# Shaping a nanobody against a Mug135-like domain

The target was a Mug135-like C-terminal domain-containing protein from *Mycena albidolilacea*: MCEKAIMELVGGPGAMPAWFQAWNANEFQPLKDAVDAIRIDLATFRAQFANGRCATGHQAPFEVVLFVSGDDPTGAPHNLTAIQNATDITLLSPAELTSYLMGYGLSAQGNPVVRTRRLARHIGYFGLLRI

The starting binder was a 120-residue nanobody: QVQLQESGGGLVQPGGSLRLSCTASESLARFRSMGWYRQISGKERELVARIYYSNGSTDYSDSVKGRFTITRDNTKNTVYLQMNSLKRGDTAVYYCNAERGRFESDYDIWGQGTQVTVSS

Backbone model:
Amino acid sequence: MCEKAIMELVGGPGAMPAWFQAWNANEFQPLKDAVDAIRIDLATFRAQFANGRCATGHQAPFEVVLFVSGDDPTGAPHNLTAIQNATDITLLSPAELTSYLMGYGLSAQGNPVVRTRRLARHIGYFGLLRI
Amino acid sequence: QVQLQESGGGLVQPGGSLRLSCTASESLARFRSMGWYRQISGKERELVARIYYSNGSTDYSDSVKGRFTITRDNTKNTVYLQMNSLKRGDTAVYYCNAERGRFESDYDIWGQGTQVTVSS
Repeated sequence: MCEKAIMELVGGPGAMPAWFQAWNANEFQPLKDAVDAIRIDLATFRAQFANGRCATGHQAPFEVVLFVSGDDPTGAPHNLTAIQNATDITLLSPAELTSYLMGYGLSAQGNPVVRTRRLARHIGYFGLLRI
Repeated sequence: QVQLQESGGGLVQPGGSLRLSCTASESLARFRSMGWYRQISGKERELVARIYYSNGSTDYSDSVKGRFTITRDNTKNTVYLQMNSLKRGDTAVYYCNAERGRFESDYDIWGQGTQVTVSS
């Protein structure tokens, strides 16, 4: 049996059948997307919860809260300064503060006090900030 | 399901300009980066430009640096590619791409492609 005849039946090398493409788009990919979203949400909730129990973060450092994309803000390509305690939040440069807010899908608008508090609350810290 | 809708392609004379648009069906914050690839007939798809969501940094291929500019409008969930000083060698199908985050199971998302033709 010629390999060429088989390739014609299945639409050639590298081609996926239409039924598989439709199944992938309509069944598999939506399920995978939902599972991945849940994984990100769970990791985010766990970190936010842990950070809310750490007071200022000086006894145990804040855990990283993942960006909406699932990325670690301190890893490539973001390379942002880690937030390990409440003081770290207040010491972020305006550019890093914007990048954190953007990655969390939050507004970057407002004065520095508003922006810093928005970030702090998102990562799970609701205490006082010395701005 | 996340979808990318491209627009703005067409026919233009050498030296002319076009702006491509790519609108995502969800917030751009859900992506690590978005960008444009192109496929010149008979060649493999190649990177043209990419913008990273959190810090706005950009990457350009050497062949388009100084001529093409990638930007975004987060309120419209749209990324733009401004193409200036177009050359006949820029003729290709241009595809929008969105890269998701850290999980290796994540799939890049691709648009349908839009034809750009530079011809007199």

Residues are numbered sequentially along each chain, not by an antibody scheme. They belong to the binder unless identified as the target's.

The site combined a target helix bearing Gln29, Lys32, Asp33, Asp36, Arg39 and Ile40, loop residues between target Leu66 and His78, and a second helical patch around target Ser99 and Met102. Of the nanobody's three binding loops, CDR1 lay against the target loop, CDR2 spanned that loop and the second patch, and CDR3 mainly faced the first helix.

All structures and outcomes here reflect how a prediction model saw the interface, and none was measured in a laboratory. Each mutant was made from the best design so far and compared with it.

## CDR1 and the surface around target Val68

### Ala29→Val, Arg30→His, Ser54→Ile and Phe103→Tyr

For this mutant, predicted affinity was similar to that of the starting design. Ala29 had only grazed the target, whereas Val29 rested against target Val68, as did His30 in place of arginine. Ile54 traded serine's hydrogen bonds for packing against target His78 and Ser99, while staying in contact with target Phe67. Tyr103 lay on target Arg39 and Ile40, as phenylalanine had. The mutations may each have been neutral, or their effects may have cancelled. None was kept.

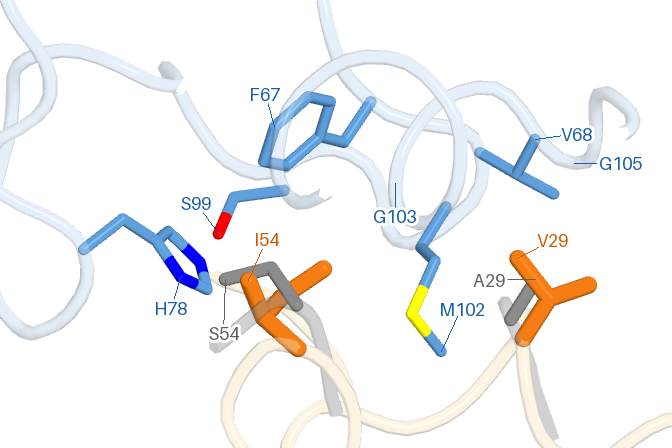
Ser54→Ile and Ala29→Val near target Phe67, Val68, His78 and Ser99, with old side chains in gray, new ones in orange and target residues in blue. Only one of the repeated predictions is pictured each time, with dashes for its possible hydrogen bonds; the text counts only contacts that most of the models share.

### Arg30→Met

According to the prediction, Arg30→Met made the binder worse at holding the target. Arg30 had leaned on target Val68, but the mutant could not be placed with confidence. Methionine is long and nonpolar and might seem a good partner for valine, so the result suggested that arginine supplied something beyond packing. Arg30 stayed.

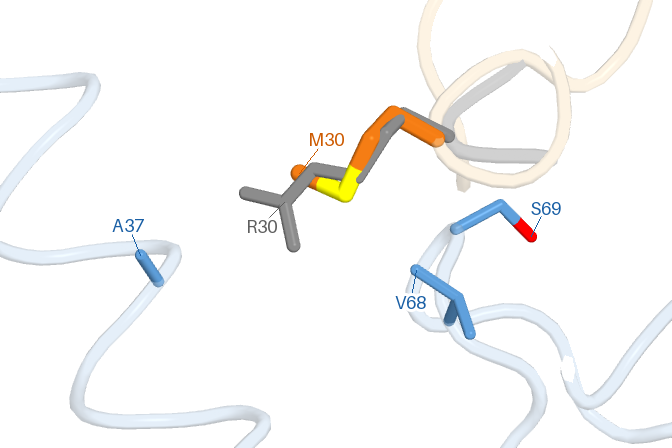
Arg30→Met beside target Ala37, Val68 and Ser69.

## Between the target's helices and its loop

### Glu104→Tyr

The modelled interface after Glu104→Tyr was plausibly far more stable. Glu104, in CDR3, had made no lasting contact. Tyr104 lay against target Asp33, Asp36, Ala37 and Ile40 on the helix and target Ser69 and Gly70 on the loop, bridging the two. The backbones of Arg102 and Phe103 also gained hydrogen bonds to the backbone of target Gly70, and Phe103 packed against that glycine. Elsewhere, Ser54 lost touch with target Phe67.

A glutamate is poorly suited to a space lined by aspartates, whereas an uncharged aromatic ring can cover surface there without repulsion. Filling this space probably helped seat the neighbouring backbone too. This mutant became the best design so far.

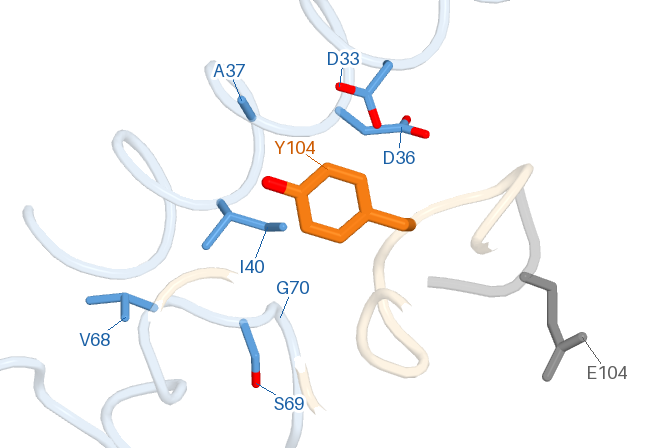
Glu104→Tyr among target Asp33, Asp36, Ala37, Ile40, Ser69 and Gly70, with the old binder laid onto the new pose.

### Ser54→Val

From what the model said, Ser54→Val likely enhanced binding. This CDR2 serine had formed a hydrogen bond with target His78 and a backbone hydrogen bond with target Ser99. Valine packed against both instead and restored contact with target Phe67. Hydrogen bonds at a surface compete with water, so a compact nonpolar group may have been worth more here. Ile54 had reached the same residues, although its own effect was never isolated. Val54 was carried forward with Tyr104.

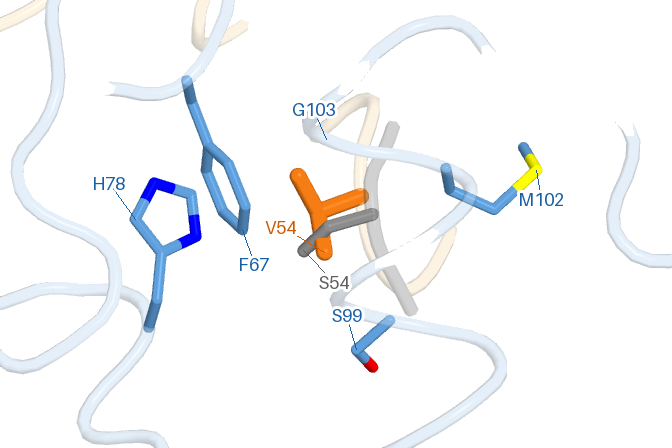
Ser54→Val beside target Phe67, His78 and Ser99.

## The flanks of CDR3

### Gly101→Ser

Following Gly101→Ser, predicted binding was greatly reduced. Serine retained glycine's backbone hydrogen bond with target Ser69 and added packing and a hydrogen bond at target Gly70. However, Arg102 lost its backbone hydrogen bond to target Asp71, Phe103 exchanged packing on target Leu66 for target Arg39, and Gln1 left target Pro30. A side chain so close to the target loop may have displaced its neighbours, outweighing the local gains. Glycine was retained.

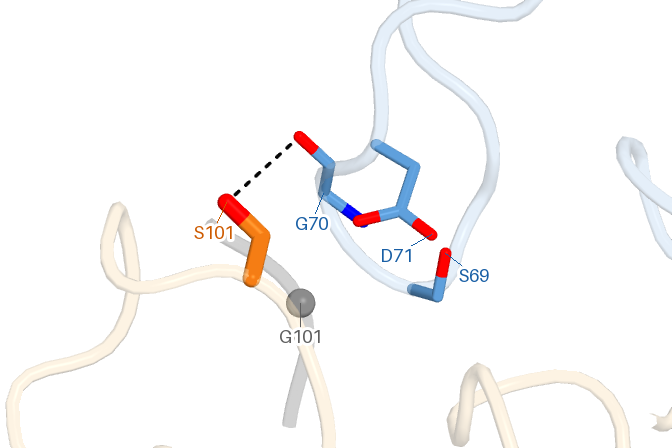
Gly101→Ser next to target Ser69, Gly70 and Asp71.

### Asp106→Ser

Carrying Asp106→Ser, the binder was expected to bind far worse than the best design so far. Asp106 had paired with target Lys32 in the starting design, but by now it had no steady partner, and serine found none either. Nevertheless, the pose shifted. Arg102 formed a hydrogen bond with target Gln29 and approached the like charge of target Lys32, while Ala29 met target Val68. Gly101 lost its backbone bond to target Ser69, Arg32 left target Pro77, and Gln1 left target Pro30. The contacts did not explain why the binder moved, and the mutant was set aside.

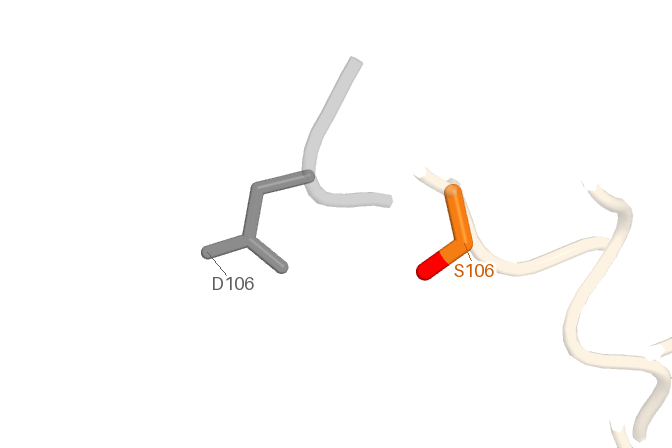
Asp106→Ser, with the old binder laid onto the new pose and no target residue near enough to be drawn.

## Across the three binding loops

### Tyr52→Trp, Tyr53→Glu, Tyr107→Phe and Ile109→Tyr

This mutant's computed affinity was far lower than that of the best design so far. Tyr53 had rested on target Met102, and Tyr107 on target Gln29 and Asp33. Tyr52 had no consistent contact at this stage, and Ile109 only brushed target Asp33. No reliable pose emerged for the mutant, which was discarded. Replacing an aromatic ring with a charge beside methionine may have been costly, but no single mutation could be blamed.

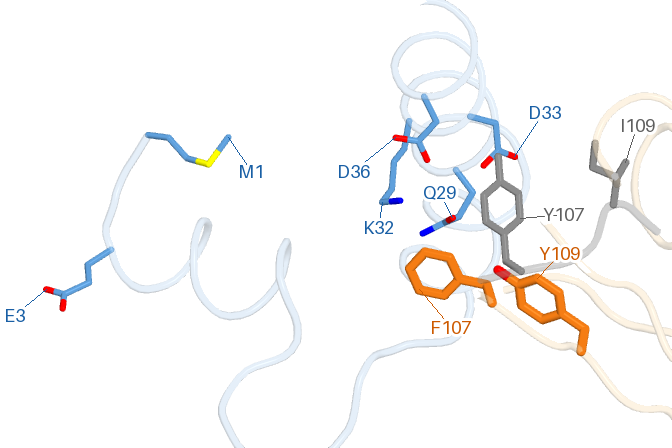
Tyr107→Phe and Ile109→Tyr near target Gln29, Lys32, Asp33 and Asp36.

### Arg32→Leu, Gly101→Asn, Tyr104→Gly and Tyr107→Ala

In the prediction, these mutations left the binder much less able to hold the target. They removed the charge that paired Arg32 with target Asp71, the bridging ring of Tyr104, and the ring of Tyr107 that lay on the helix. They also added a side chain where Gly101 met target Ser69. The model could not settle on a pose, and any of these changes might have contributed. None was kept.

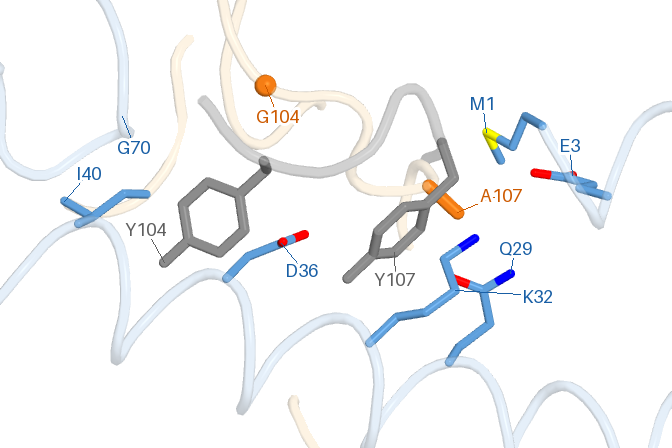
Tyr104→Gly and Tyr107→Ala near target Gln29, Asp36, Ile40 and Gly70, with the mutant laid onto the earlier pose.

### Arg100→Trp, Gly101→Ser, Phe103→Leu and Asp106→Val

After these mutations, the modelled interface was plausibly far less stable. Arg100 had formed a salt bridge with target Asp33, which tryptophan scarcely reached. Ser101 bonded to target Asp71 in place of target Ser69. Leu103 lay only on target Arg39, without phenylalanine's backbone hydrogen bonds or its packing on target Ile40, Leu66 and Gly70. Position 106 still lacked a partner.

In the shifted pose, Tyr104 parted from target Asp36 and Ala37, while Ala29 met target Val68 and Arg102 met target Asp36. Gly101→Ser had been damaging alone, but the share of the other mutations was unknown. The mutant was dropped.

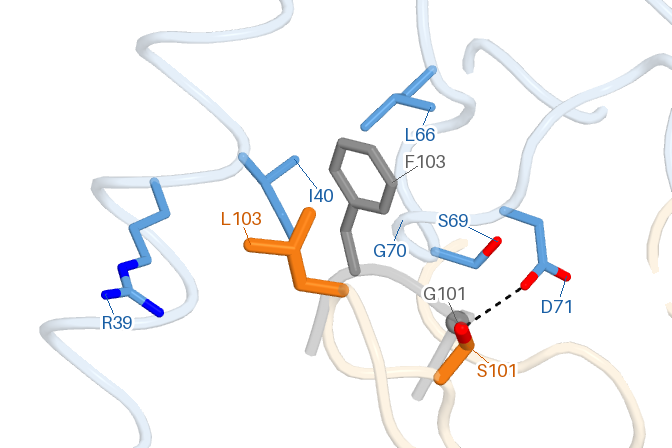
Phe103→Leu and Gly101→Ser among target Arg39, Ile40, Leu66, Ser69, Gly70 and Asp71.

## Along the target loop and the neighbouring helices

### Arg32→Val

By the model's account, Arg32→Val likely diminished binding severely. Valine still touched target Asp71 and Pro77 but could not form arginine's salt bridge with the aspartate. Tyr104 also lost contact with target Ala37, Ser69 and Gly70, suggesting that this CDR1 charge pair helped keep CDR3 seated. Arg32 stayed.

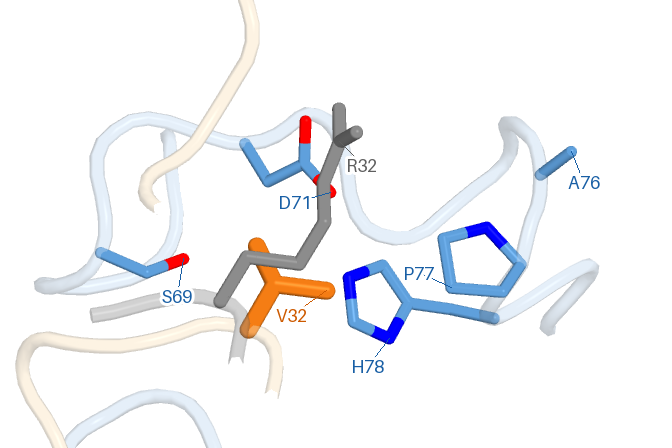
Arg32→Val beside target Asp71, Ala76 and Pro77.

### Ala29→Ser, Tyr53→Arg, Arg102→Phe and Tyr107→Asn

Following these mutations, predicted binding fell sharply. Ala29 had made only glancing contacts, but Tyr53 and Tyr107 had each laid a ring on a target helix. Arg102 had made backbone hydrogen bonds with target Gly70 and Asp71, which phenylalanine could in principle preserve. Lost aromatic packing was one possible cause, although the mutant gave no trustworthy pose in which to check. It was not retained.

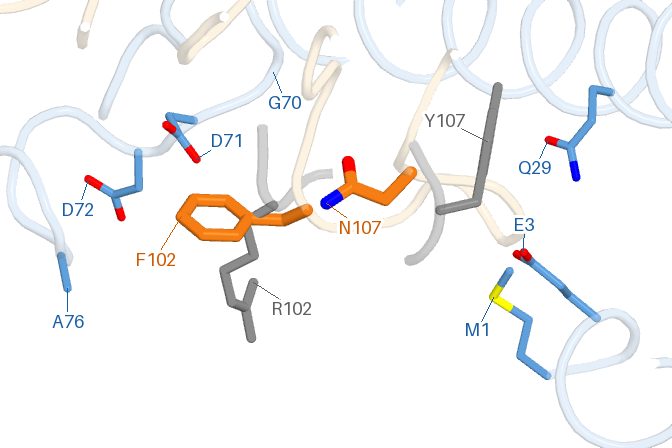
Arg102→Phe and Tyr107→Asn near target Gln29, Gly70, Asp71 and Asp72, with the mutant laid onto the earlier pose.

### Arg32→Phe, Tyr52→Arg, Asp106→Ser and Tyr107→Ile

With these mutations, the binder was predicted to bind far worse than the best design so far. Its placement was uncertain. Tyr52 and Asp106 had no steady contacts to lose, whereas Arg32 had engaged target Asp71 and Pro77, and Tyr107 target Gln29 and Asp33. Loss of the salt bridge would fit the Arg32→Val result, but Asp106→Ser alone had also been costly in this background. The mutant was discarded.

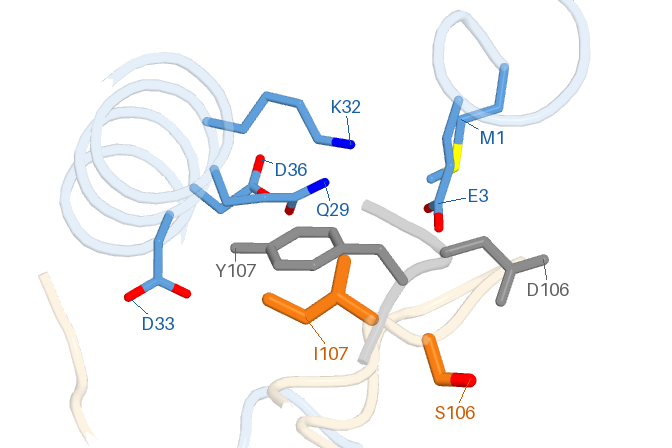
Tyr107→Ile and Asp106→Ser near target Gln29, Lys32, Asp33 and Asp36, with the mutant laid onto the earlier pose.

### Arg30→Asn

For Arg30→Asn, expected affinity was far lower than for the best design so far. Arginine had rested against target Val68, and with asparagine the model found no dependable pose. Both a nonpolar and a polar replacement had now fared poorly alone. Arginine's length or charge may have mattered, although histidine had been tolerated alongside other mutations, and the contacts left the reason open. Arg30 was kept.

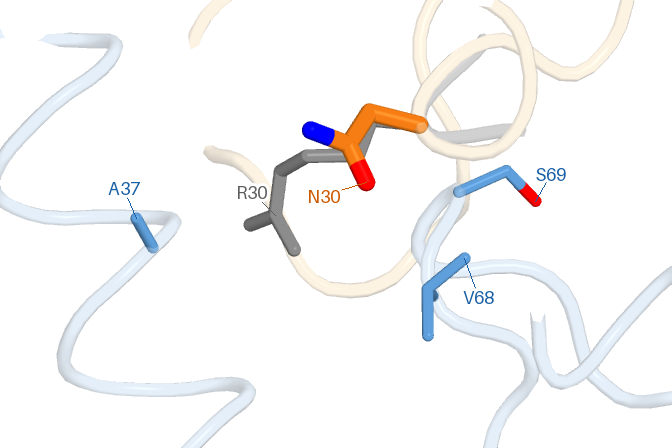
Arg30→Asn near target Ala37, Val68 and Ser69, with the mutant laid onto the earlier pose.

### Phe103→Trp

According to the prediction, Phe103→Trp made the binder about as good at holding the target as before. Tryptophan preserved the backbone hydrogen bonds with target Arg39 and Gly70 and the packing on target Ile40, Leu66 and Gly70. It also reached target Ala43, but Tyr104 lost contact with target Ala37 and Gly70. One ring's gain may have been offset by its neighbour's loss. Phe103 remained.

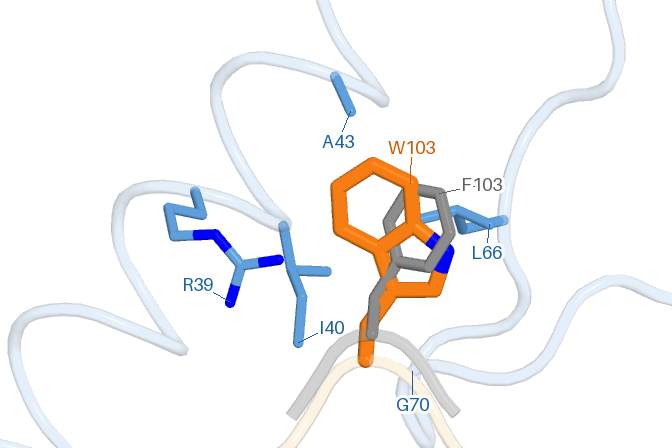
Phe103→Trp among target Arg39, Ile40, Ala43, Leu66 and Gly70.

### Ala29→Val, Ser105→Thr, Asp106→Ser and Tyr107→Arg

The computed interface after these mutations was plausibly more stable. Where alanine had only grazed the surface, Val29 packed against target Val68 and formed a backbone hydrogen bond with target Ser69. Thr105 kept serine's hydrogen bonds to target Asp36 and added packing there. Ser106, unlike the unengaged aspartate, made a hydrogen bond to target Gln29, lay against target Lys32 and formed a backbone hydrogen bond with target Asp36. Arg107 gave up tyrosine's contacts with target Gln29 and Asp33.

Asp106→Ser, harmful alone, thus belonged to a favorable combination, perhaps because its altered neighbours let it approach the helix. No mutation could be credited separately, and all four were kept.

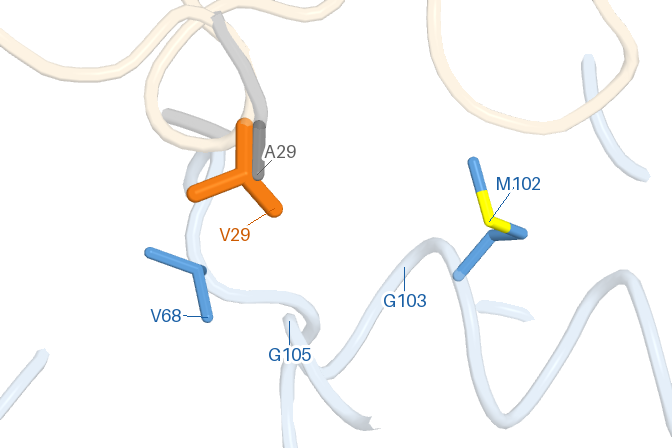
Ala29→Val near target Val68, Met102, Gly103 and Gly105.

## The whole interface

The best design overall carried Ala29→Val, Ser54→Val, Glu104→Tyr, Ser105→Thr, Asp106→Ser and Tyr107→Arg. Its interface was confidently modelled, and it was predicted to bind far better than the starting design.

Its sequence was: QVQLQESGGGLVQPGGSLRLSCTASESLVRFRSMGWYRQISGKERELVARIYYVNGSTDYSDSVKGRFTITRDNTKNTVYLQMNSLKRGDTAVYYCNAERGRFYTSRDIWGQGTQVTVSS

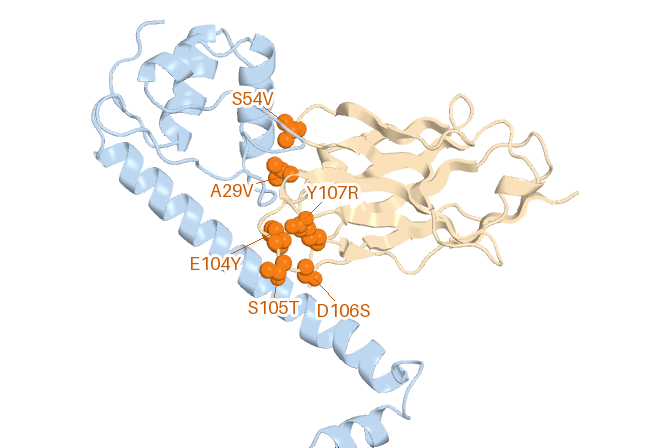
The final complex, with the target in pale blue, the binder in pale orange and side chains that differ from the start as orange spheres.

The predictions favored a CDR3 that joined the target's helix to its loop, with tyrosine at 104, an aromatic ring at 103, and backbone hydrogen bonds from positions 101 to 103 to target Ser69 and Gly70. Around this core, they favored Arg32 opposite target Asp71, Arg30 beside target Val68, and a small nonpolar residue at 54. Val29, Thr105, Ser106 and Arg107 were supported only as a group. Tyr53 on target Met102 and Arg100 on target Asp33 looked worth preserving, though neither was tested alone.

The predictions argued against adding a side chain at 101, removing the charge at 32, placing methionine or asparagine at 30, or introducing Ser106 by itself. Enlarging the ring at 103 brought no predicted advantage.